# Notebook: a nanobody against a winged helix protein

The target is a winged helix DNA-binding domain-containing protein from Microbacterium.

Target sequence: MNGTTWLSGANADSPRVSPVHRVRLAPAAARLWRVVAPDGRVIGHLQALGDGPSVRWVAKRFHVASRAFRELGEFWSADDAVQSLLFAR

Starting nanobody, numbered sequentially along the chain: QVQLVESGGGLVQAGGSLRLSCGASGTISDLLPMGWYRQASGKQRELVASINSGGRTNYADSVKGRFTISRDNAKNTVYLQMNSLKPEDTAVYYCKAVAYEGRIYYDYWGQGTQVTVSS

Backbone model:
Amino acid sequence: MNGTTWLSGANADSPRVSPVHRVRLAPAAARLWRVVAPDGRVIGHLQALGDGPSVRWVAKRFHVASRAFRELGEFWSADDAVQSLLFAR
Amino acid sequence: QVQLVESGGGLVQAGGSLRLSCGASGTISDLLPMGWYRQASGKQRELVASINSGGRTNYADSVKGRFTISRDNAKNTVYLQMNSLKPEDTAVYYCKAVAYEGRIYYDYWGQGTQVTVSS
Repeated sequence: MNGTTWLSGANADSPRVSPVHRVRLAPAAARLWRVVAPDGRVIGHLQALGDGPSVRWVAKRFHVASRAFRELGEFWSADDAVQSLLFAR
Repeated sequence: QVQLVESGGGLVQAGGSLRLSCGASGTISDLLPMGWYRQASGKQRELVASINSGGRTNYADSVKGRFTISRDNAKNTVYLQMNSLKPEDTAVYYCKAVAYEGRIYYDYWGQGTQVTVSS
């Protein structure tokens, strides 16, 4: 299925993710989104690096104890970044 | 309650292949990503691969091109085809599934299956 709407005339760096993950994306800052579980908990962050066809998506988790983000990886697809966050929780 | 049962581990010579299977049974919730972690003796457990219900895959860099994850949604089963095995692939391999029920994610783990790659 070609279910992505990444580029329906919108900014190419705006993320859209498959509903199979059950998450929503909430803006946190320019080019940074919270990945929010259905119960309202934040399971990670998604950051856009670069723009246009070169955009990368960084999956991050904030660890309150260390007060630091830990990167899980960089991905060409926001979907891959979100899947990494969900599976690695 | 979901139970995960792994099979297919064993002893194999370097360069060989193994296929791991992991079947989910019990009261089946909506299974989202399923996949594999591994833990070598004396090391931290690491992600190997995952696959969601739509077939989207993720791989650790160390296994890309050698391992293939696949999934049969009708059987609630995930597979890991491991080719070109190396001694550094020796580990206990754990199946993991993330289930969605009652607006909450639940993590389920198998008991693990040993893979040993001799040089």

No laboratory measurements inform these notes: the structures and the binding effects are all computational predictions.

## Mutant 1: D to W at position 107

The starting nanobody is the baseline. Its D107, in CDR3, forms a salt bridge with target R89. The substitution replaces this small acid with a large, uncharged aromatic.

It is predicted to be strongly deleterious, so the baseline stays. The model finds no reliable placement for the mutant, which leaves no new contacts to read. A likely reason is charge: tryptophan cannot pair with R89 as an acid does.

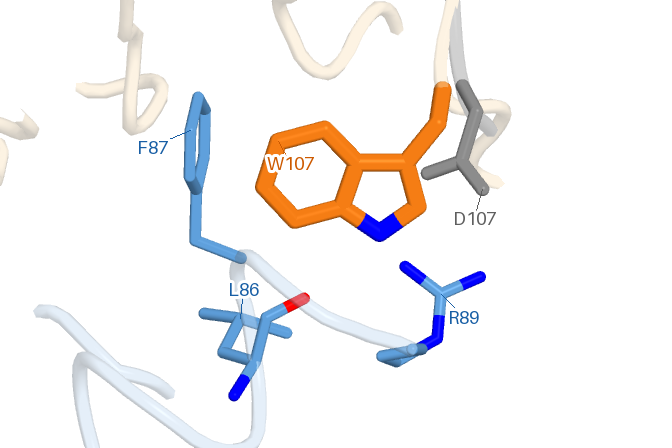
Close-up of D to W at position 107, old side chain gray and new one orange, laid onto the baseline's pose, with target L86, F87 and R89 in blue. Each close-up shows one of several predicted models, with close polar atoms joined by dashes; the discussion ignores those that don't recur across predictions.

## Mutant 2: N to I at position 58, Y to F at position 105

In CDR2, the side chain of N58 hydrogen-bonds to the backbone of target D80. In CDR3, the side chain of Y105 hydrogen-bonds to the backbone of H21, and its ring lies against R22, A37, P38, L86 and R89.

Predicted binding is improved, and this mutant becomes the baseline. I58 now rests on D80 and Q83. F105 keeps its neighbors and adds V23, while binder R56 loses its contacts with D79. Greater hydrophobic contact probably outweighs the lost hydrogen bonds, though the two substitutions cannot be separated.

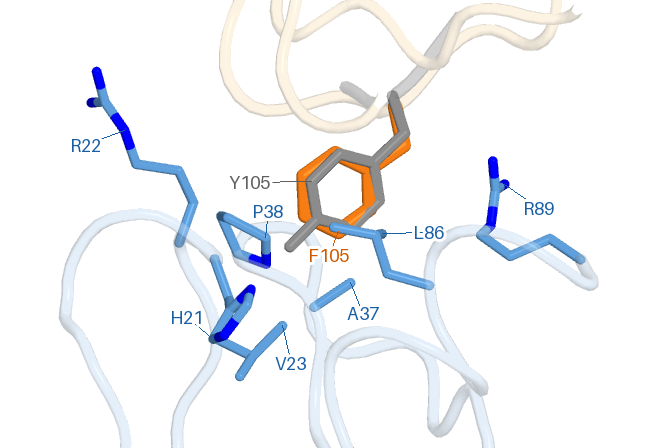
Close-up of Y to F at position 105, with target H21, R22, V23, A37, P38, L86 and R89.

## Mutant 3: L to I at position 32, G to R at position 54, Y to F at position 100

L32, in CDR1, packs against target R22 and L86. G54, in CDR2, has no lasting contact. Y100, in CDR3, covers R22 and P38.

The combination is predicted to be beneficial and is carried forward as the baseline. I32 and F100 keep the contacts of the residues they replace, while R54 gains one with V20. That added contact may help, but nothing here shows which substitution matters.

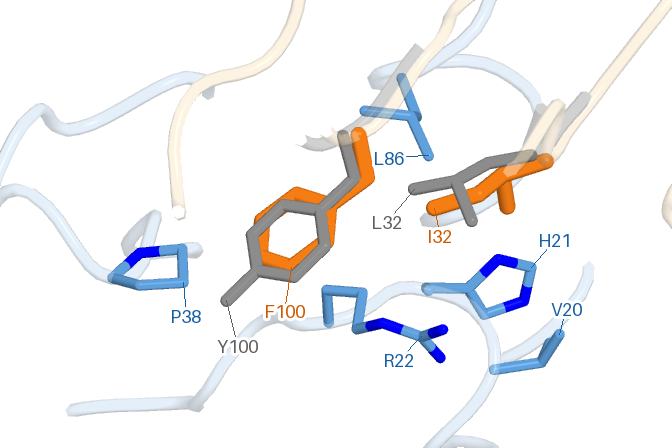
Close-up of L to I at position 32 and Y to F at position 100, with target V20, H21, R22, P38 and L86.

## Mutant 4: Y to F at position 106

Y106, in CDR3, only grazes target R89. The substitution removes its hydroxyl and keeps the ring.

Predicted binding is essentially unchanged, and the baseline is retained. F106 grazes R89 just as the tyrosine did, which suggests that the hydroxyl does little for the interface.

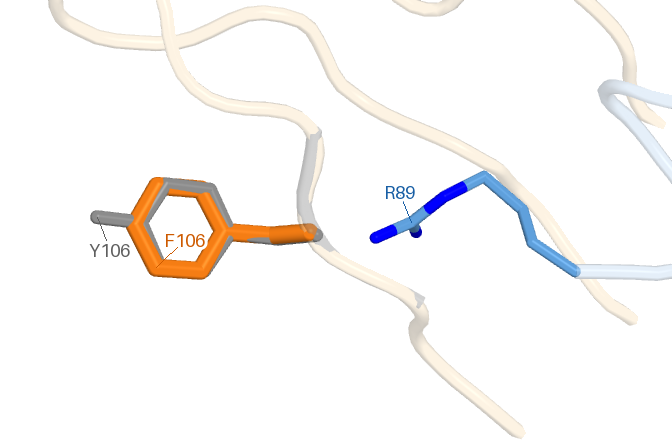
Close-up of Y to F at position 106, with target R89.

## Mutant 5: D to Y at position 30, I to S at position 58, K to Y at position 96

D30, in CDR1, forms a salt bridge with target R22. I58 packs on D80 and Q83. K96, in CDR3, lies against F87 and uses its side chain to hydrogen-bond to that residue's backbone.

Predicted affinity decreases sharply, and the baseline stands. No trustworthy pose emerges. The mutant gives up a negative charge facing R22, a hydrophobic side chain and a lysine all at once, so the blame cannot be assigned.

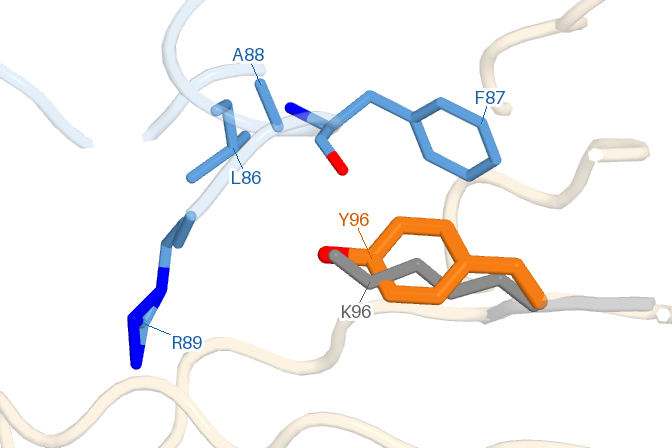
Close-up of K to Y at position 96, laid onto the baseline's pose, with target L86, F87, A88 and R89.

## Mutant 6: P to L at position 33, K to L at position 96, Y to W at position 106

P33, in CDR1, packs against target L86 and F87. K96 holds F87 through packing and its hydrogen bond to the backbone, and Y106 sits at the edge near R89.

The mutant is predicted to be strongly deleterious and is not carried forward. Its placement is too uncertain to interpret. Leucine at 96 cannot make lysine's hydrogen bond, a plausible contributor, but the other two substitutions may share the cost.

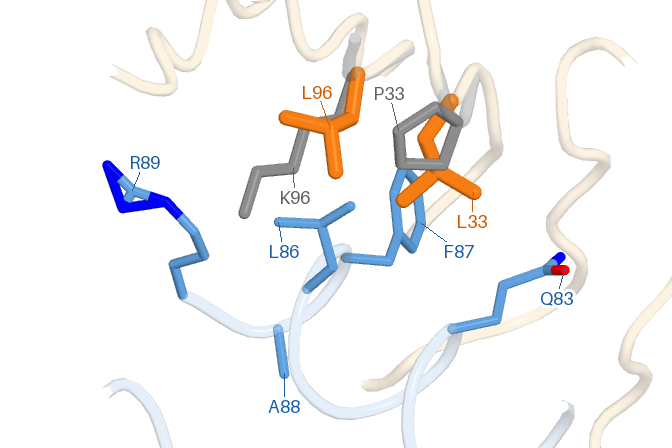
Close-up of P to L at position 33 and K to L at position 96, laid onto the baseline's pose, with target Q83, L86, F87, A88 and R89.

## Mutant 7: S to V at position 50, K to M at position 96

S50, in CDR2, hydrogen-bonds to target Q83 and touches F87. K96 again contributes its packing and hydrogen bond at F87.

Predicted binding is greatly reduced, leaving the baseline in place. The model does not settle on a dependable pose. Both new side chains are nonpolar and cannot replace the lost hydrogen bonds, which may explain the drop without showing which loss counts more.

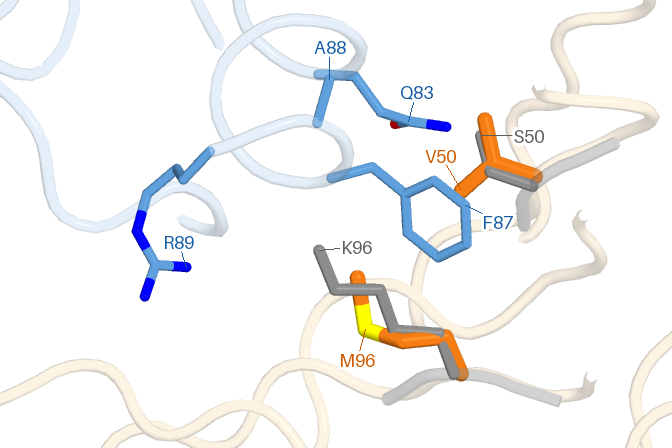
Close-up of K to M at position 96 and S to V at position 50, with target Q83, F87, A88 and R89.

## Mutant 8: D to S at position 30, F to Y at position 100

D30 pairs with target R22 through a salt bridge, while F100 packs on R22 and P38.

This pair is predicted to be deleterious, though less severely than the mutants that lose their pose, and the baseline is kept. S30 makes only slight contact with R22. Y100 covers the same residues as F100, but binder R103 loses its packing on P38. The missing negative charge opposite R22 is the likelier cause, though the pair leaves this unproven.

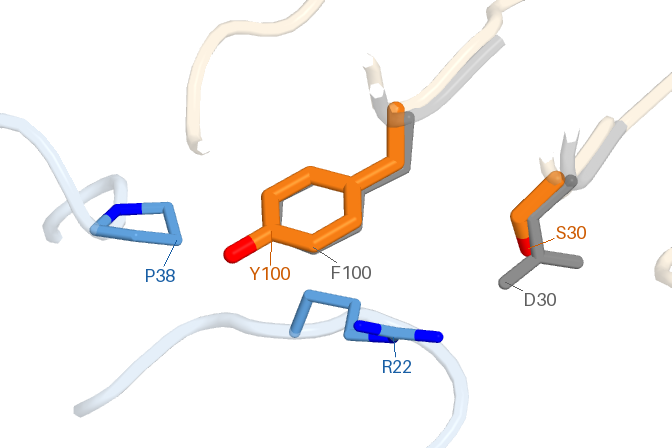
Close-up of F to Y at position 100 and D to S at position 30, with target R22 and P38.

## Mutant 9: I to V at position 58, F to Y at position 100, F to K at position 105

I58 packs on target D80 and Q83, and F100 on R22 and P38. F105 lies among R22, V23, A37, L86 and R89.

Predicted affinity falls heavily, so the baseline remains. There is no confident arrangement to examine. Lysine at 105 would put a positive charge near R22 and R89 and lose the aromatic ring, a reasonable suspect among three simultaneous changes.

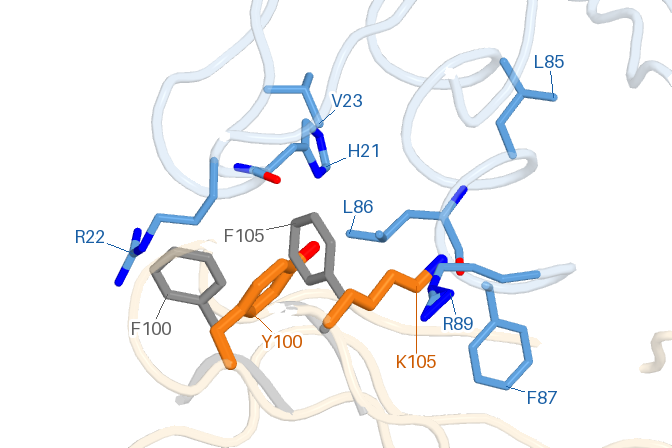
Close-up of F to K at position 105 and F to Y at position 100, laid onto the baseline's pose, with target H21, R22, V23, L85, L86, F87 and R89.

## Mutant 10: G to F at position 35, I to Q at position 58, R to Y at position 103

G35, in CDR1, has only a marginal contact with target F87. I58 packs on D80 and Q83, and R103, in CDR3, packs on P38.

The result is predicted to be strongly deleterious, and the baseline does not change. The pose cannot be trusted. Replacing glycine with bulky phenylalanine may cause crowding, but the other substitutions could also contribute.

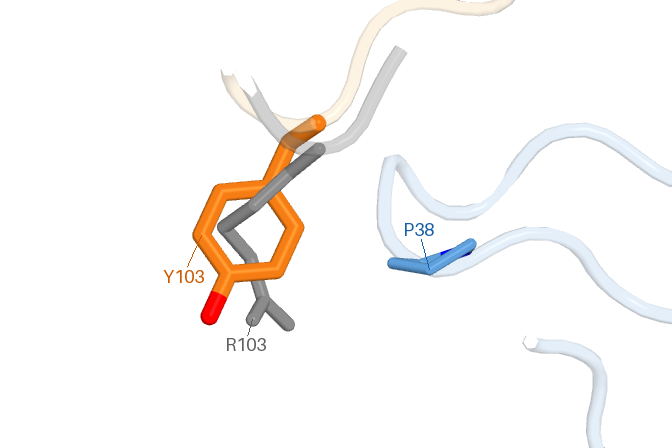
Close-up of R to Y at position 103, laid onto the baseline's pose, with target P38.

## Mutant 11: S to T at position 53

S53, in CDR2, lies at the margin, just reaching target V20. Threonine adds one methyl group.

Predicted binding is greatly reduced, and the baseline stays. T53 has no lasting contact, and the whole pose shifts. D30 loses its salt bridge with R22, P33 leaves L86, and S50 loses its hydrogen bond to Q83. In exchange, I32 reaches Q83, while N52 and R54 engage D80. The contacts do not show why so small a change has so large an effect.

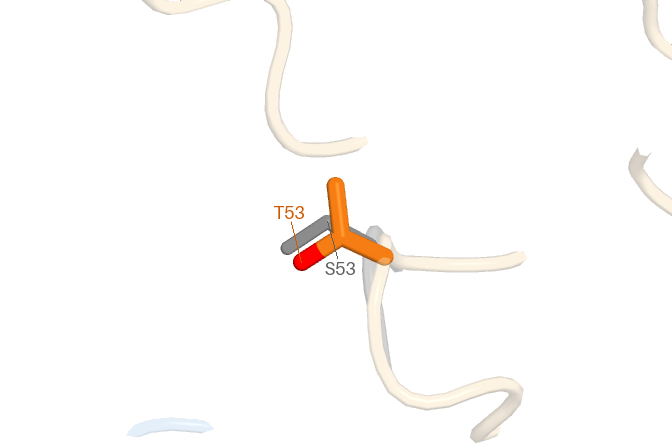
Close-up of S to T at position 53, with the old binder laid onto the new pose and no target residue close enough to be drawn.

## Mutant 12: P to Y at position 33, K to R at position 96, F to H at position 100

P33 packs on target L86 and F87. K96 packs on F87 and hydrogen-bonds to its backbone, and F100 covers R22 and P38.

The mutant is predicted to be strongly deleterious and is set aside. The nanobody adopts a different pose, in which Y33 hydrogen-bonds to D80 and packs on Q83 and F87. R96 forms a salt bridge with D80, and H100 has no steady contact. Arginine keeps lysine's positive charge but not its bond to F87, so charge alone may not suffice at 96.

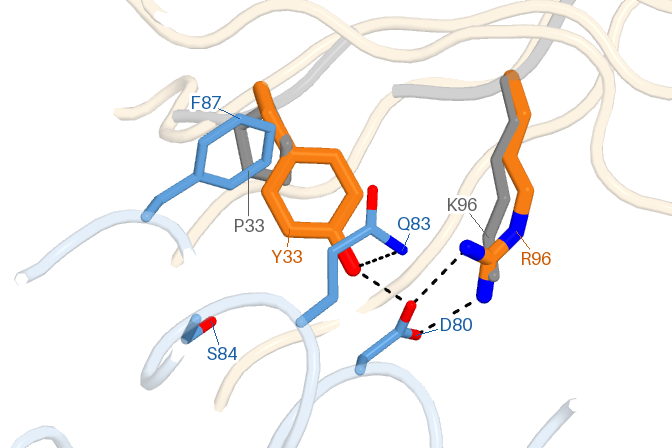
Close-up of P to Y at position 33 and K to R at position 96, with the old binder laid onto the new pose and target D80, Q83, S84 and F87.

## Mutant 13: F to S at position 105

F105 packs against target R22, V23, A37, L86 and R89. Serine is small and polar.

Predicted affinity decreases strongly, and the baseline is unchanged. S105 hydrogen-bonds to R89, but the broad packing is gone and the pose shifts. Since this is the only substitution, the likely cause is the loss of a large aromatic surface that one hydrogen bond does not repay.

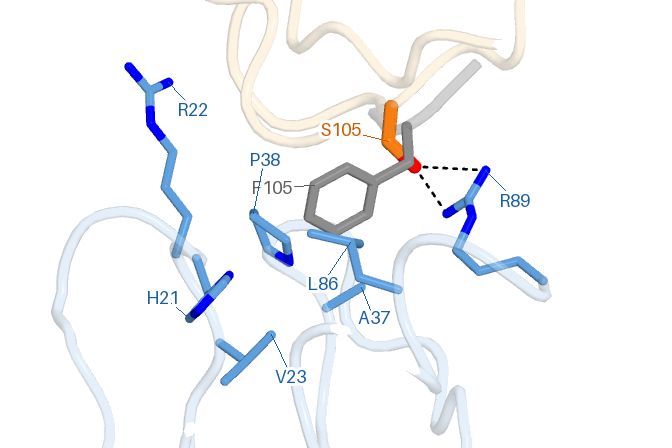
Close-up of F to S at position 105, with target H21, R22, V23, A37, P38, L86 and R89.

## Mutant 14: P to Y at position 33, R to L at position 54

P33 sits on target L86 and F87, and R54 packs on V20.

Predicted binding is much reduced, and the baseline holds. In a different pose, Y33 hydrogen-bonds to D80 and Q83 and packs on both as well as F87, while L54 touches nothing steadily. Bulky tyrosine may favor this other arrangement, but the loss of R54 is mixed in.

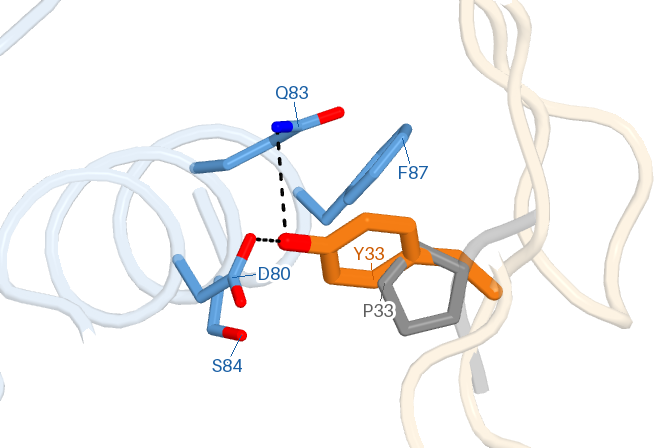
Close-up of P to Y at position 33, with the old binder laid onto the new pose and target D80, Q83, S84 and F87.

## Mutant 15: N to L at position 52, I to S at position 58

N52, in CDR2, hydrogen-bonds to target Q83 and packs on it. I58 lies on D80 and Q83.

The pair is predicted to be about neutral, so the baseline is not replaced. L52 packs on D80, Q83 and S84, while S58 has no steady contact. The pose shifts: D30, P33 and S50 lose their contacts with R22, L86 and Q83, respectively, while P33 and the backbone of S53 engage Q83. Hydrophobic contact from L52 may compensate for what I58 gave.

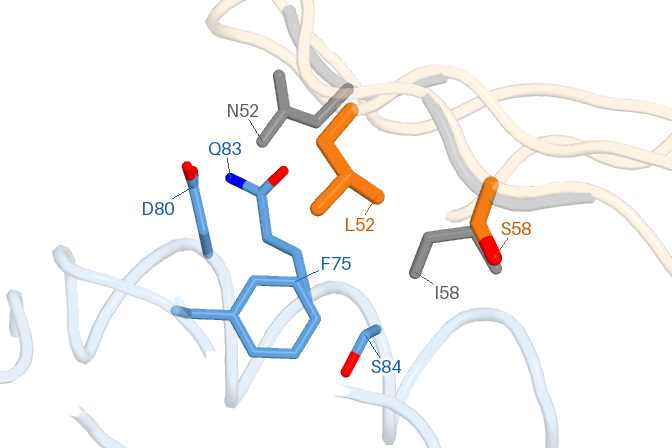
Close-up of N to L at position 52 and I to S at position 58, with the old binder laid onto the new pose and target F75, D80, Q83 and S84.

## Mutant 16: P to I at position 33

P33 packs on target L86 and F87. Isoleucine is also hydrophobic, but has a longer side chain.

This substitution is predicted to be beneficial, and the mutant becomes the baseline. I33 keeps L86 and F87 and also reaches H21 and Q83, while N52 gains a hydrogen bond to H21. V98 leaves L86 and F105 leaves R89. The wider hydrophobic contact at 33 probably outweighs these losses.

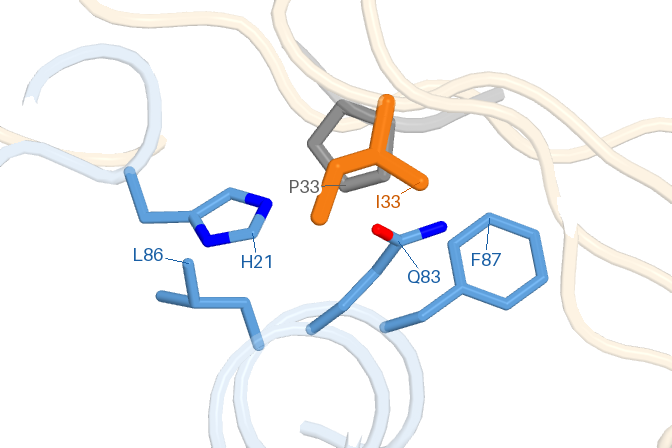
Close-up of P to I at position 33, with target H21, Q83, L86 and F87.

## Mutant 17: K to V at position 96

K96 packs on target F87 and hydrogen-bonds to its backbone. Valine is shorter and nonpolar.

The substitution is predicted to be strongly deleterious, and the baseline stays. V96 still packs on F87 but cannot form the hydrogen bond. F105 also loses I43, and D107 no longer packs on R89. With only one residue changed, the lost hydrogen bond is the most likely reason.

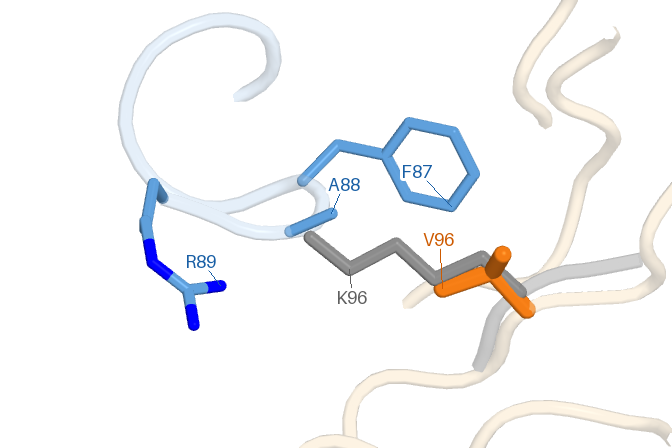
Close-up of K to V at position 96, with target F87, A88 and R89.

## Overall best design

The best design is the mutant with I33, which also carries I32, R54, I58, F100 and F105. Its predicted binding is far better than that of the starting nanobody.

Final nanobody sequence: QVQLVESGGGLVQAGGSLRLSCGASGTISDLIIMGWYRQASGKQRELVASINSRGRTIYADSVKGRFTISRDNAKNTVYLQMNSLKPEDTAVYYCKAVAFEGRIFYDYWGQGTQVTVSS

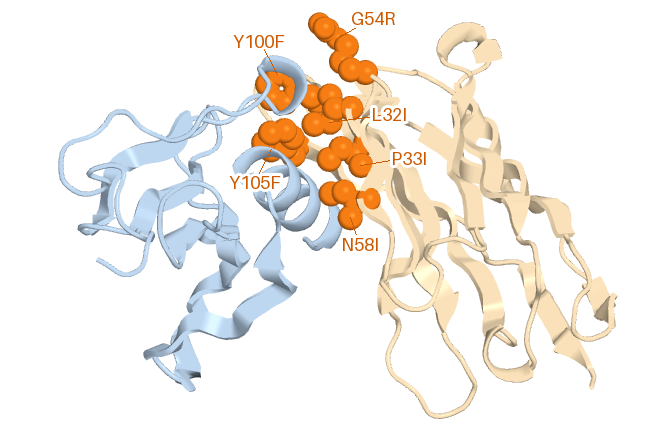
The whole final complex, target pale blue and binder pale orange, with the side chains that differ from the start as orange spheres.

## What this target wants from a binder

The predictions favor a binder that covers L86 and F87 on the target's last helix and reaches the nearby loops around R22 and P38.

Position 96 should be lysine, which both packs on F87 and hydrogen-bonds to its backbone. Every replacement tried there fares far worse, although only valine is tested alone. Position 105 needs a broad aromatic: serine alone fails, and lysine fails in a mixed mutant. Phenylalanine's advantage over tyrosine is not isolated.

At position 33, isoleucine is favored over proline on its own evidence. Tyrosine appears only in failing combinations with changed poses, and leucine remains unresolved. An acid at 107 suits R89, and tryptophan there is best avoided. An acid at 30 likewise suits R22, though its replacements are tested only in combinations.

Isoleucine at 58 looks useful but not indispensable, since serine is tolerated alongside leucine at 52. The separate merits of I32, R54 and F100 remain unknown. Serine at 53 is best left alone, even though its contacts do not explain why, while 106 accepts phenylalanine without a predicted change.

The broad lesson is to pair hydrophobic coverage with a few well-placed charges and hydrogen bonds, and to avoid giving up either for the other.